Biochemist: The binder covers a largely hydrophobic surface on adenosylhomocysteine nucleosidase from Borreliaceae: an exposed strand with neighbouring helices and loops.

Target: MWNSYIIAKYKITHIINSGTAGGLQESSNIKISDIIISSQTAFHDFNLTQFDYQIGQVPGFPQKFESDKTLLNKVISIIKDKFQNVNVHIGLILTGDQFIEDEKQIEKIKNDFKDALAVEMESAAIAQVAYTFNIPFIVTRSISDFPNNKNNYIDFNKFLQDASKNSAKMVRELIKSI

Starting minibinder: ERSFEDYNRLYILDENGRVIELEMDYRKSLIVFRMYDRDNYDDASSEIIFPVPDPSEVARKAAKILLKIAEESQRRQ

Structural biologist: All structures and outcomes here are computed, not measured. Each round mutates the template, the best design so far. Mutated residues are the binder's; the partners they touch are the target's.

Biochemist: Evaluate Ser3 to Tyr with Tyr41 to Asp, both in loops. Ser3 grazes Phe156; Tyr41 rests against Arg172.

Structural biologist: Predicted affinity barely changes. Tyr3 brushes Phe99, and Asp41 forms salt bridges with Arg172 and Lys176, perhaps merely replacing the lost packing.

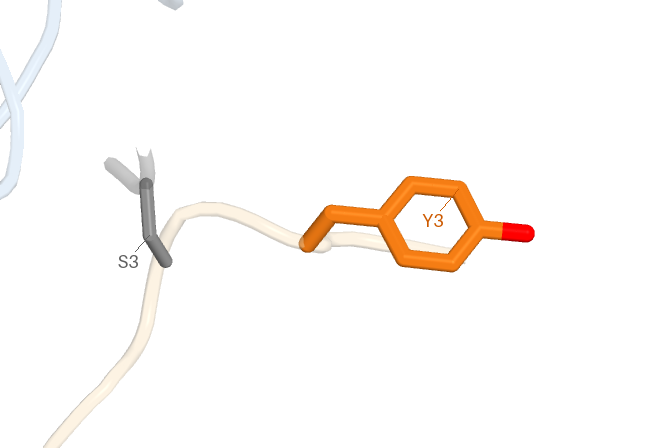
Ser3 to Tyr, with old side chains gray, new ones orange and target residues blue, though none is close enough here. Each close-up shows one of several predicted models, with close polar atoms joined by dashes; the text follows the consensus of the predictions, so the two can differ.

Biochemist: Tell me whether Ser3 to Phe with Phe4 to Glu affects binding. Phe4, in the same loop, touches Phe99, Asp145 and Phe156.

Structural biologist: It isn't predicted to. Glu4 keeps only Phe99, but Phe3 covers Phe156, possibly compensating.

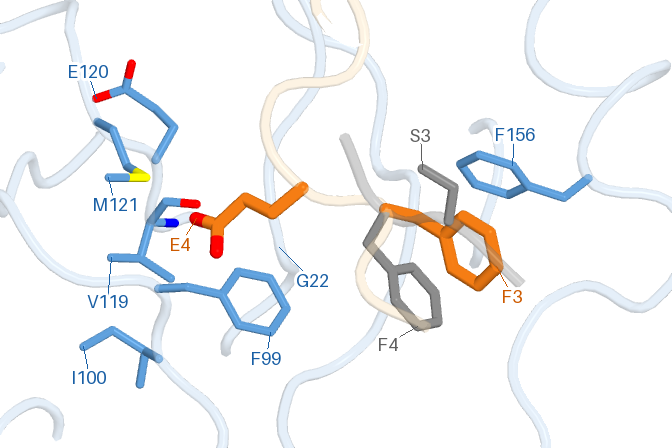
Ser3 to Phe and Phe4 to Glu near target Phe99 and Phe156.

Biochemist: Could Tyr41 to Arg, beside Arg172, weaken the interaction?

Structural biologist: Unlikely; predicted binding stays similar. Arg41 still lies against Arg172, so packing may offset the charge repulsion.

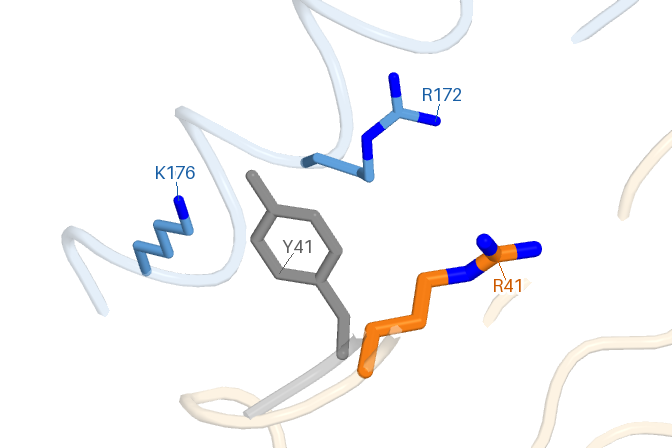
Tyr41 to Arg beside target Arg172 and Lys176.

Biochemist: Loop residue Asn16 has no steady contact. Is the Asn16 to Asp variant worse?

Structural biologist: No, it's predicted to be far better and becomes the template. Asp16 has no steady partner either, so the effect looks indirect. The binder shifts: its Ile12 and Arg18 gain hydrogen bonds to Tyr10, and Arg18 to Lys9, while bonds to the target's Asn17 and Thr20 disappear.

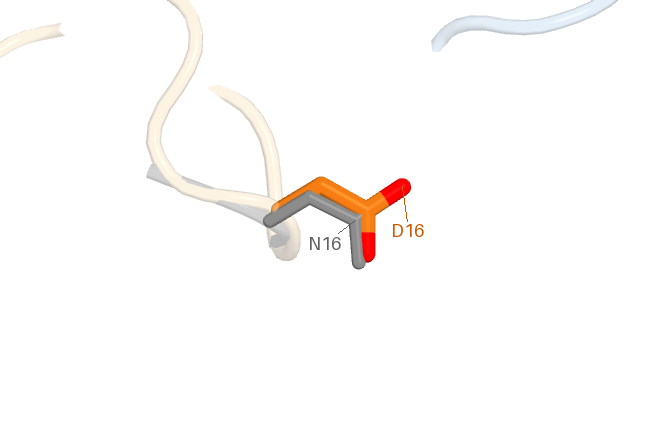
Asn16 to Asp, with no target residue close enough to draw.

Biochemist: Evaluate Leu10 to Ile. This first-strand residue touches Ile126.

Structural biologist: There's no discernible effect on predicted affinity. The similarly hydrophobic Ile10 keeps that contact.

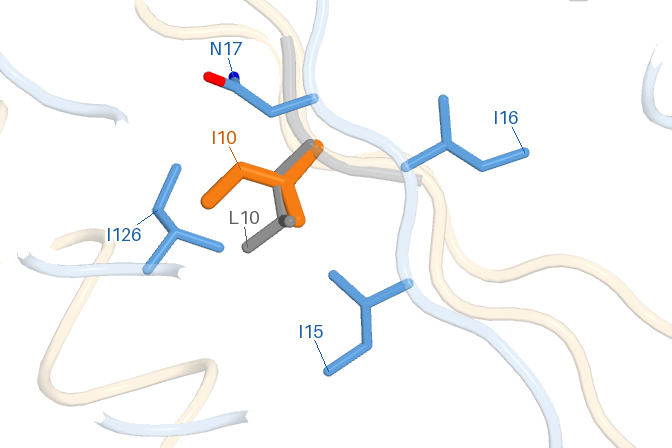
Leu10 to Ile near target Ile15 and Ile126.

Biochemist: Do Tyr11 to Pro and Ile48 to Asp affect binding? Tyr11 pairs backbones with Ile16 and packs against Ile16, Val171 and Ile175; Ile48, on the fourth strand, touches Trp2.

Structural biologist: Not in the prediction. Pro11 loses Val171, and Asp48 only skims Trp2. Proline cannot donate a backbone hydrogen bond, but its carbonyl can accept one, presumably preserving the Ile16 pairing.

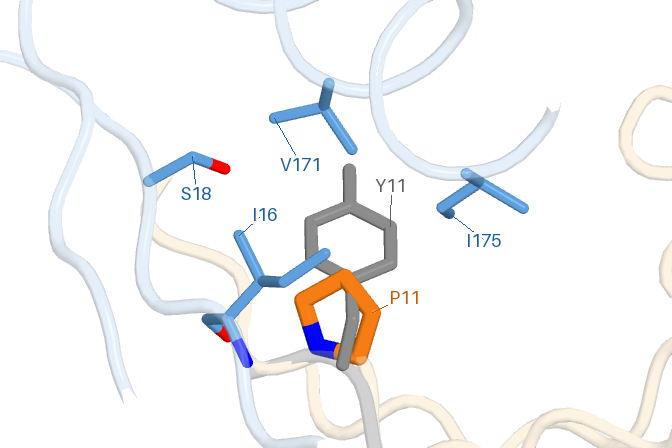
Tyr11 to Pro near target Ile16, Val171 and Ile175.

Biochemist: Could Leu13 to Ile weaken things? Leu13 pairs backbones with Thr13 and His14 and contacts His14, Ile175 and Ile178.

Structural biologist: Yes, predicted binding falls sharply. Ile13 keeps the pairing but trades Ile178 for Ile16, and the binder moves, losing its bonds to Lys9 and Tyr10. Branching nearer the backbone may fit poorly here.

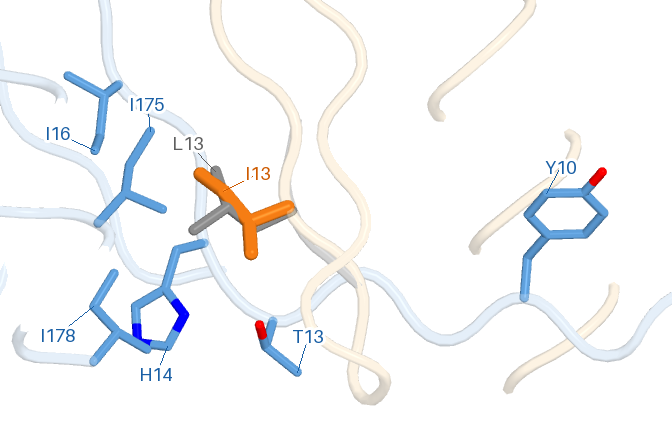
Leu13 to Ile among target His14, Ile16, Ile175 and Ile178.

Biochemist: Is Ile48 to Thr, beside Trp2, worse than the template?

Structural biologist: No, they're computed to be comparable. Thr48 loses Trp2, suggesting that contact is dispensable.

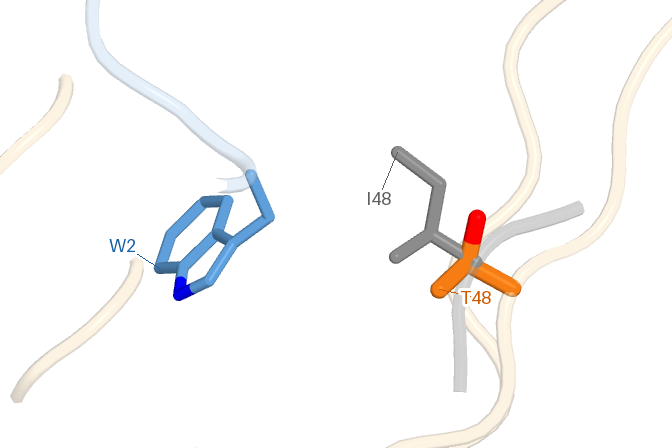
Ile48 to Thr near target Trp2.

Biochemist: Evaluate Lys68 to Met with Arg76 to Lys, in the helix. Lys68 has no steady partner; Arg76 touches Ala8 and Lys9 and hydrogen-bonds to Ala8's backbone.

Structural biologist: Predicted affinity holds level. Met68 stays unengaged and Lys76 only packs against Ala8, so the hydrogen bond seems expendable.

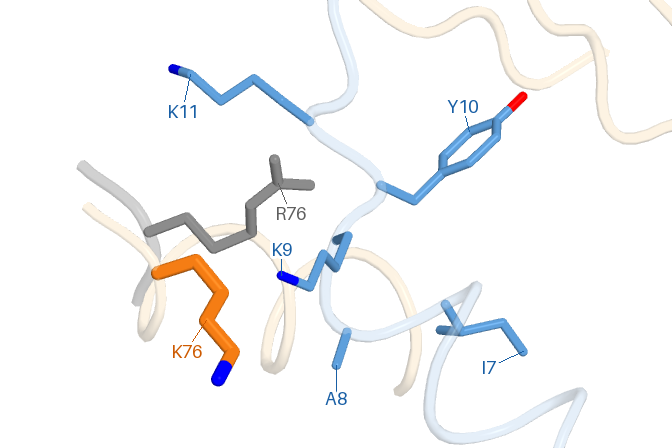
Arg76 to Lys near target Ala8 and Lys9.

Biochemist: Tell me whether Tyr11 to Met with Arg38 to Tyr matters. Like Tyr11, loop residue Arg38 touches Ile175; it also bonds to Ile178's backbone.

Structural biologist: It seems to: modelled binding weakens greatly. Met11 keeps Ile16 and Val171, Tyr38 disengages, and the pose shifts. Both release Ile175, a possible cause.

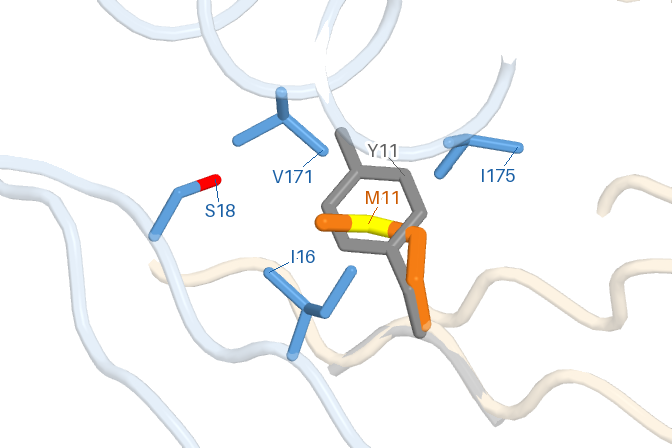
Tyr11 to Met near target Ile16, Val171 and Ile175.

Biochemist: Could Asn8 to Trp weaken binding? This loop residue touches Glu122 and hydrogen-bonds to Arg141.

Structural biologist: Yes, that's the prediction. Trp8 keeps Glu122 but loses Arg141, and the binder's Met24 and Tyr26 lose Glu122. The bulky ring may crowd this polar spot.

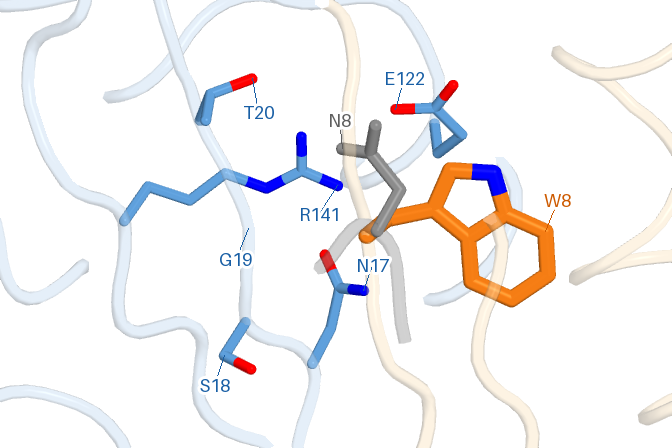
Asn8 to Trp near target Glu122 and Arg141.

Biochemist: Is Phe4 to Leu with Ala70 to Pro worse? Phe4 now touches Ala168; Ala70, in the helix, touches Phe133.

Structural biologist: Yes, far worse in the prediction. Leu4 disengages, and Pro70 meets Ile6, Lys9 and Tyr10 in a shifted pose. Proline may distort the helix, though neither mutation is isolated.

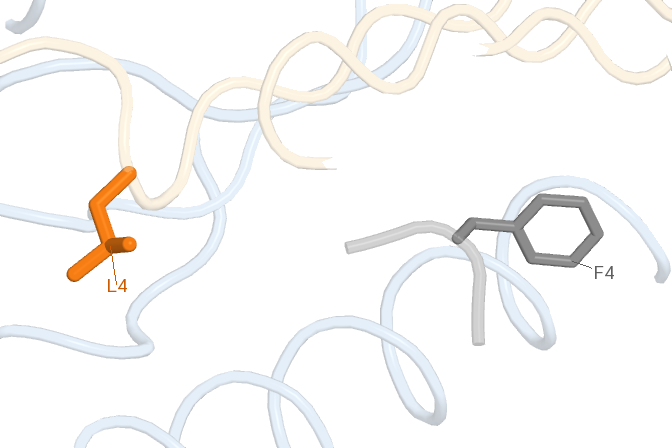
Phe4 to Leu, with no target residue close enough to draw.

Biochemist: Evaluate Glu5 to Thr with Arg38 to Tyr. Loop residue Glu5 touches Ser164; Arg38 holds Ile175 and Ile178.

Structural biologist: Predicted affinity is about unchanged. Thr5 meets Leu160, and Tyr38 again disengages. That suggests the earlier loss involves Met11, alone or in combination.

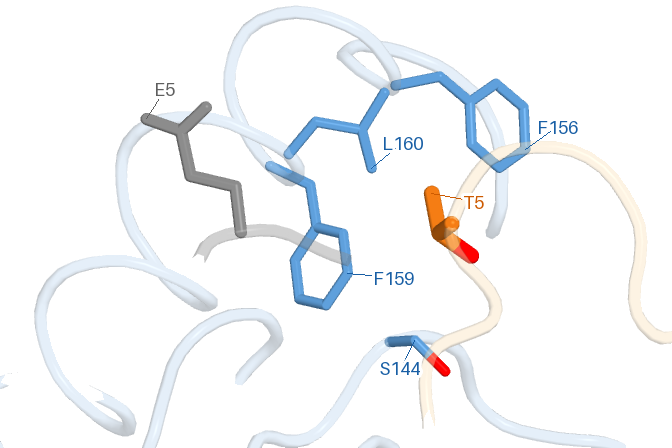
Glu5 to Thr near target Phe156 and Leu160.

Biochemist: Do Arg9 to His and Phe33 to Leu affect binding? Arg9's backbone bonds to Asn17 and Ser18; Phe33, on the third strand, touches Trp2.

Structural biologist: They seem to: predicted binding drops steeply. His9 keeps those bonds and packs against Ser18, Leu33 loses Trp2, and the pose shifts. Lost aromatic packing may contribute, but either mutation could be responsible.

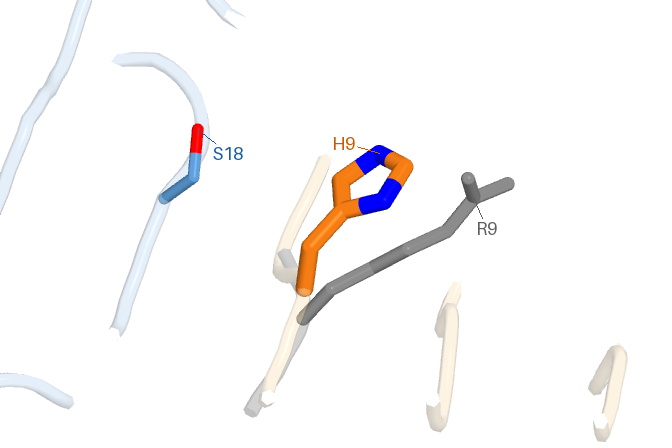
Arg9 to His beside target Ser18.

Biochemist: Could Arg38 to Phe with Leu66 to Glu weaken the interaction? Arg38 meets Ile175 and Ile178; Leu66, in the helix, contacts Ile15, Ile126 and Val129.

Structural biologist: Yes, it's expected to, severely, and no reliable binding arrangement emerges. Since an aromatic at binder position 38 can be tolerated, I suspect the charge placed against that hydrophobic patch.

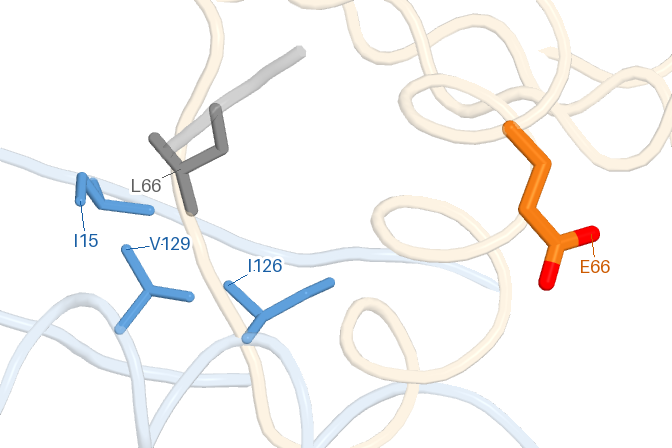
Leu66 to Glu, overlaid on the template's pose, near target Ile15, Ile126 and Val129.

Biochemist: Is Tyr41 to Glu with Gln74 to Leu worse? Tyr41 touches Arg172, and helix residue Gln74 touches Phe133.

Structural biologist: Yes, much worse as modelled. Both contacts persist and Glu41 adds a salt bridge to Lys176, yet the binder shifts and loses bonds to Tyr10. The local contacts don't explain it.

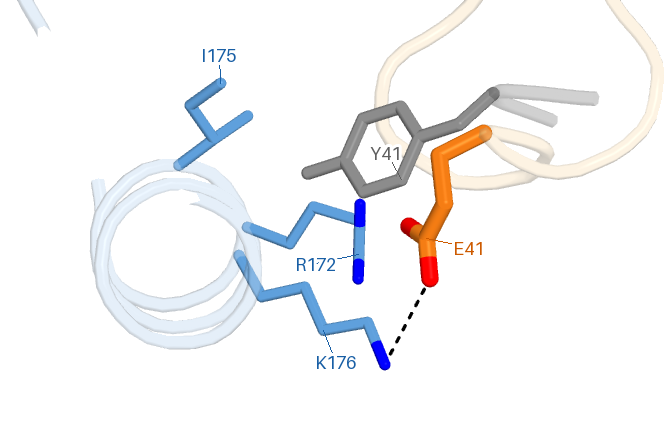
Tyr41 to Glu beside target Arg172 and Lys176.

Biochemist: Evaluate Tyr11 to Phe with Arg76 to Asn. Tyr11 contacts Ile16, Val171 and Ile175; Arg76 contacts Ala8 and Lys9.

Structural biologist: Predicted affinity decreases greatly. Phe11 keeps its partners, Asn76 has no steady one, and the binder's bonds to Tyr10 vanish. Asparagine may be too short, though the missing hydroxyl could also matter.

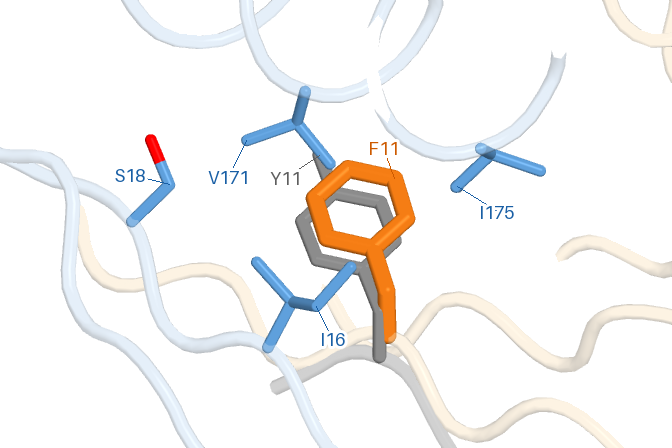
Tyr11 to Phe near target Ile16, Val171 and Ile175.

Biochemist: Tell me whether Asn8 to Pro with Asp14 to Phe affects binding. Asn8 meets Glu122 and Arg141; Asp14, on the first strand, touches Tyr10.

Structural biologist: It seems to: predicted binding improves, giving a new template. Pro8 keeps Glu122 without Arg141, and Phe14 nestles against Ile7, Tyr10 and Ile12. That hydrophobic packing may outweigh the bonds the binder's Ile12 and Arg18 lose to Lys9 and Tyr10, though proline could also help by stiffening its loop.

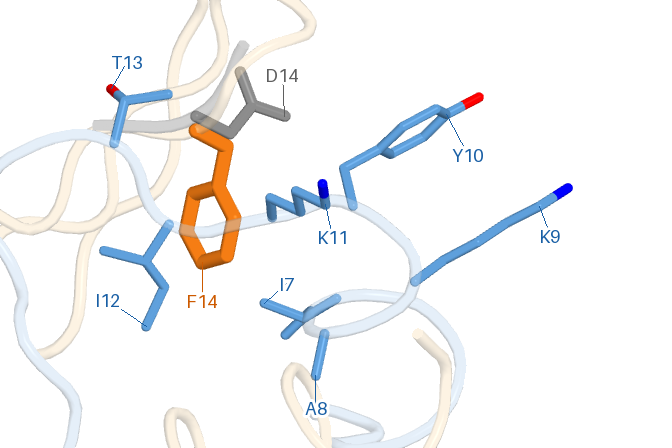
Asp14 to Phe among target Ile7, Tyr10 and Ile12.

Biochemist: Which design is best overall?

Structural biologist: That one, carrying Asn16 to Asp, Asn8 to Pro and Asp14 to Phe. Its interface is confidently modelled, and it's predicted to bind far better than the start.

Final design: ERSFEDYPRLYILFEDGRVIELEMDYRKSLIVFRMYDRDNYDDASSEIIFPVPDPSEVARKAAKILLKIAEESQRRQ

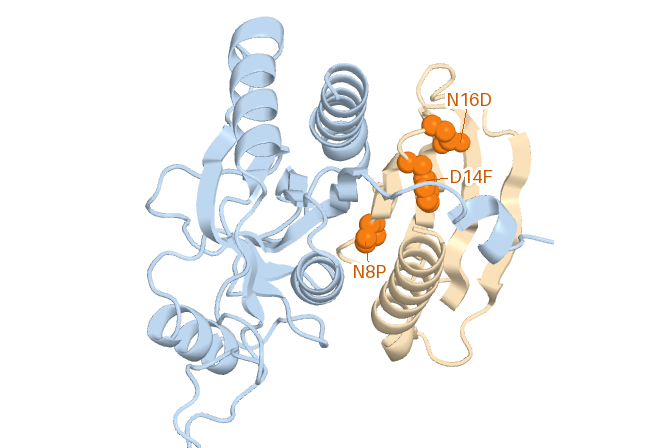
The final complex, target pale blue and binder pale orange, with changed side chains as orange spheres.

Biochemist: What does this target want from a binder?

Structural biologist: The predictions favor a strand, binder residues 9 to 14, paired with the target's Thr13 to Ser18 and backed by hydrophobic side chains: Leu or Ile at 10 against Ile126, Tyr at 11 against Val171 and Ile175, Leu at 13 against Ile175 and Ile178, and Leu at 66 against Ile15 and Val129. They also favor Asp at binder position 16, Pro at 8 together with Phe at 14, and probably a long side chain at 76.

They disfavor Ile at binder position 13 and Trp at 8 and, less certainly because these come in pairs, Met at 11, charge at 66 and Pro at 70. Salt bridges from binder position 41 bring no predicted gain.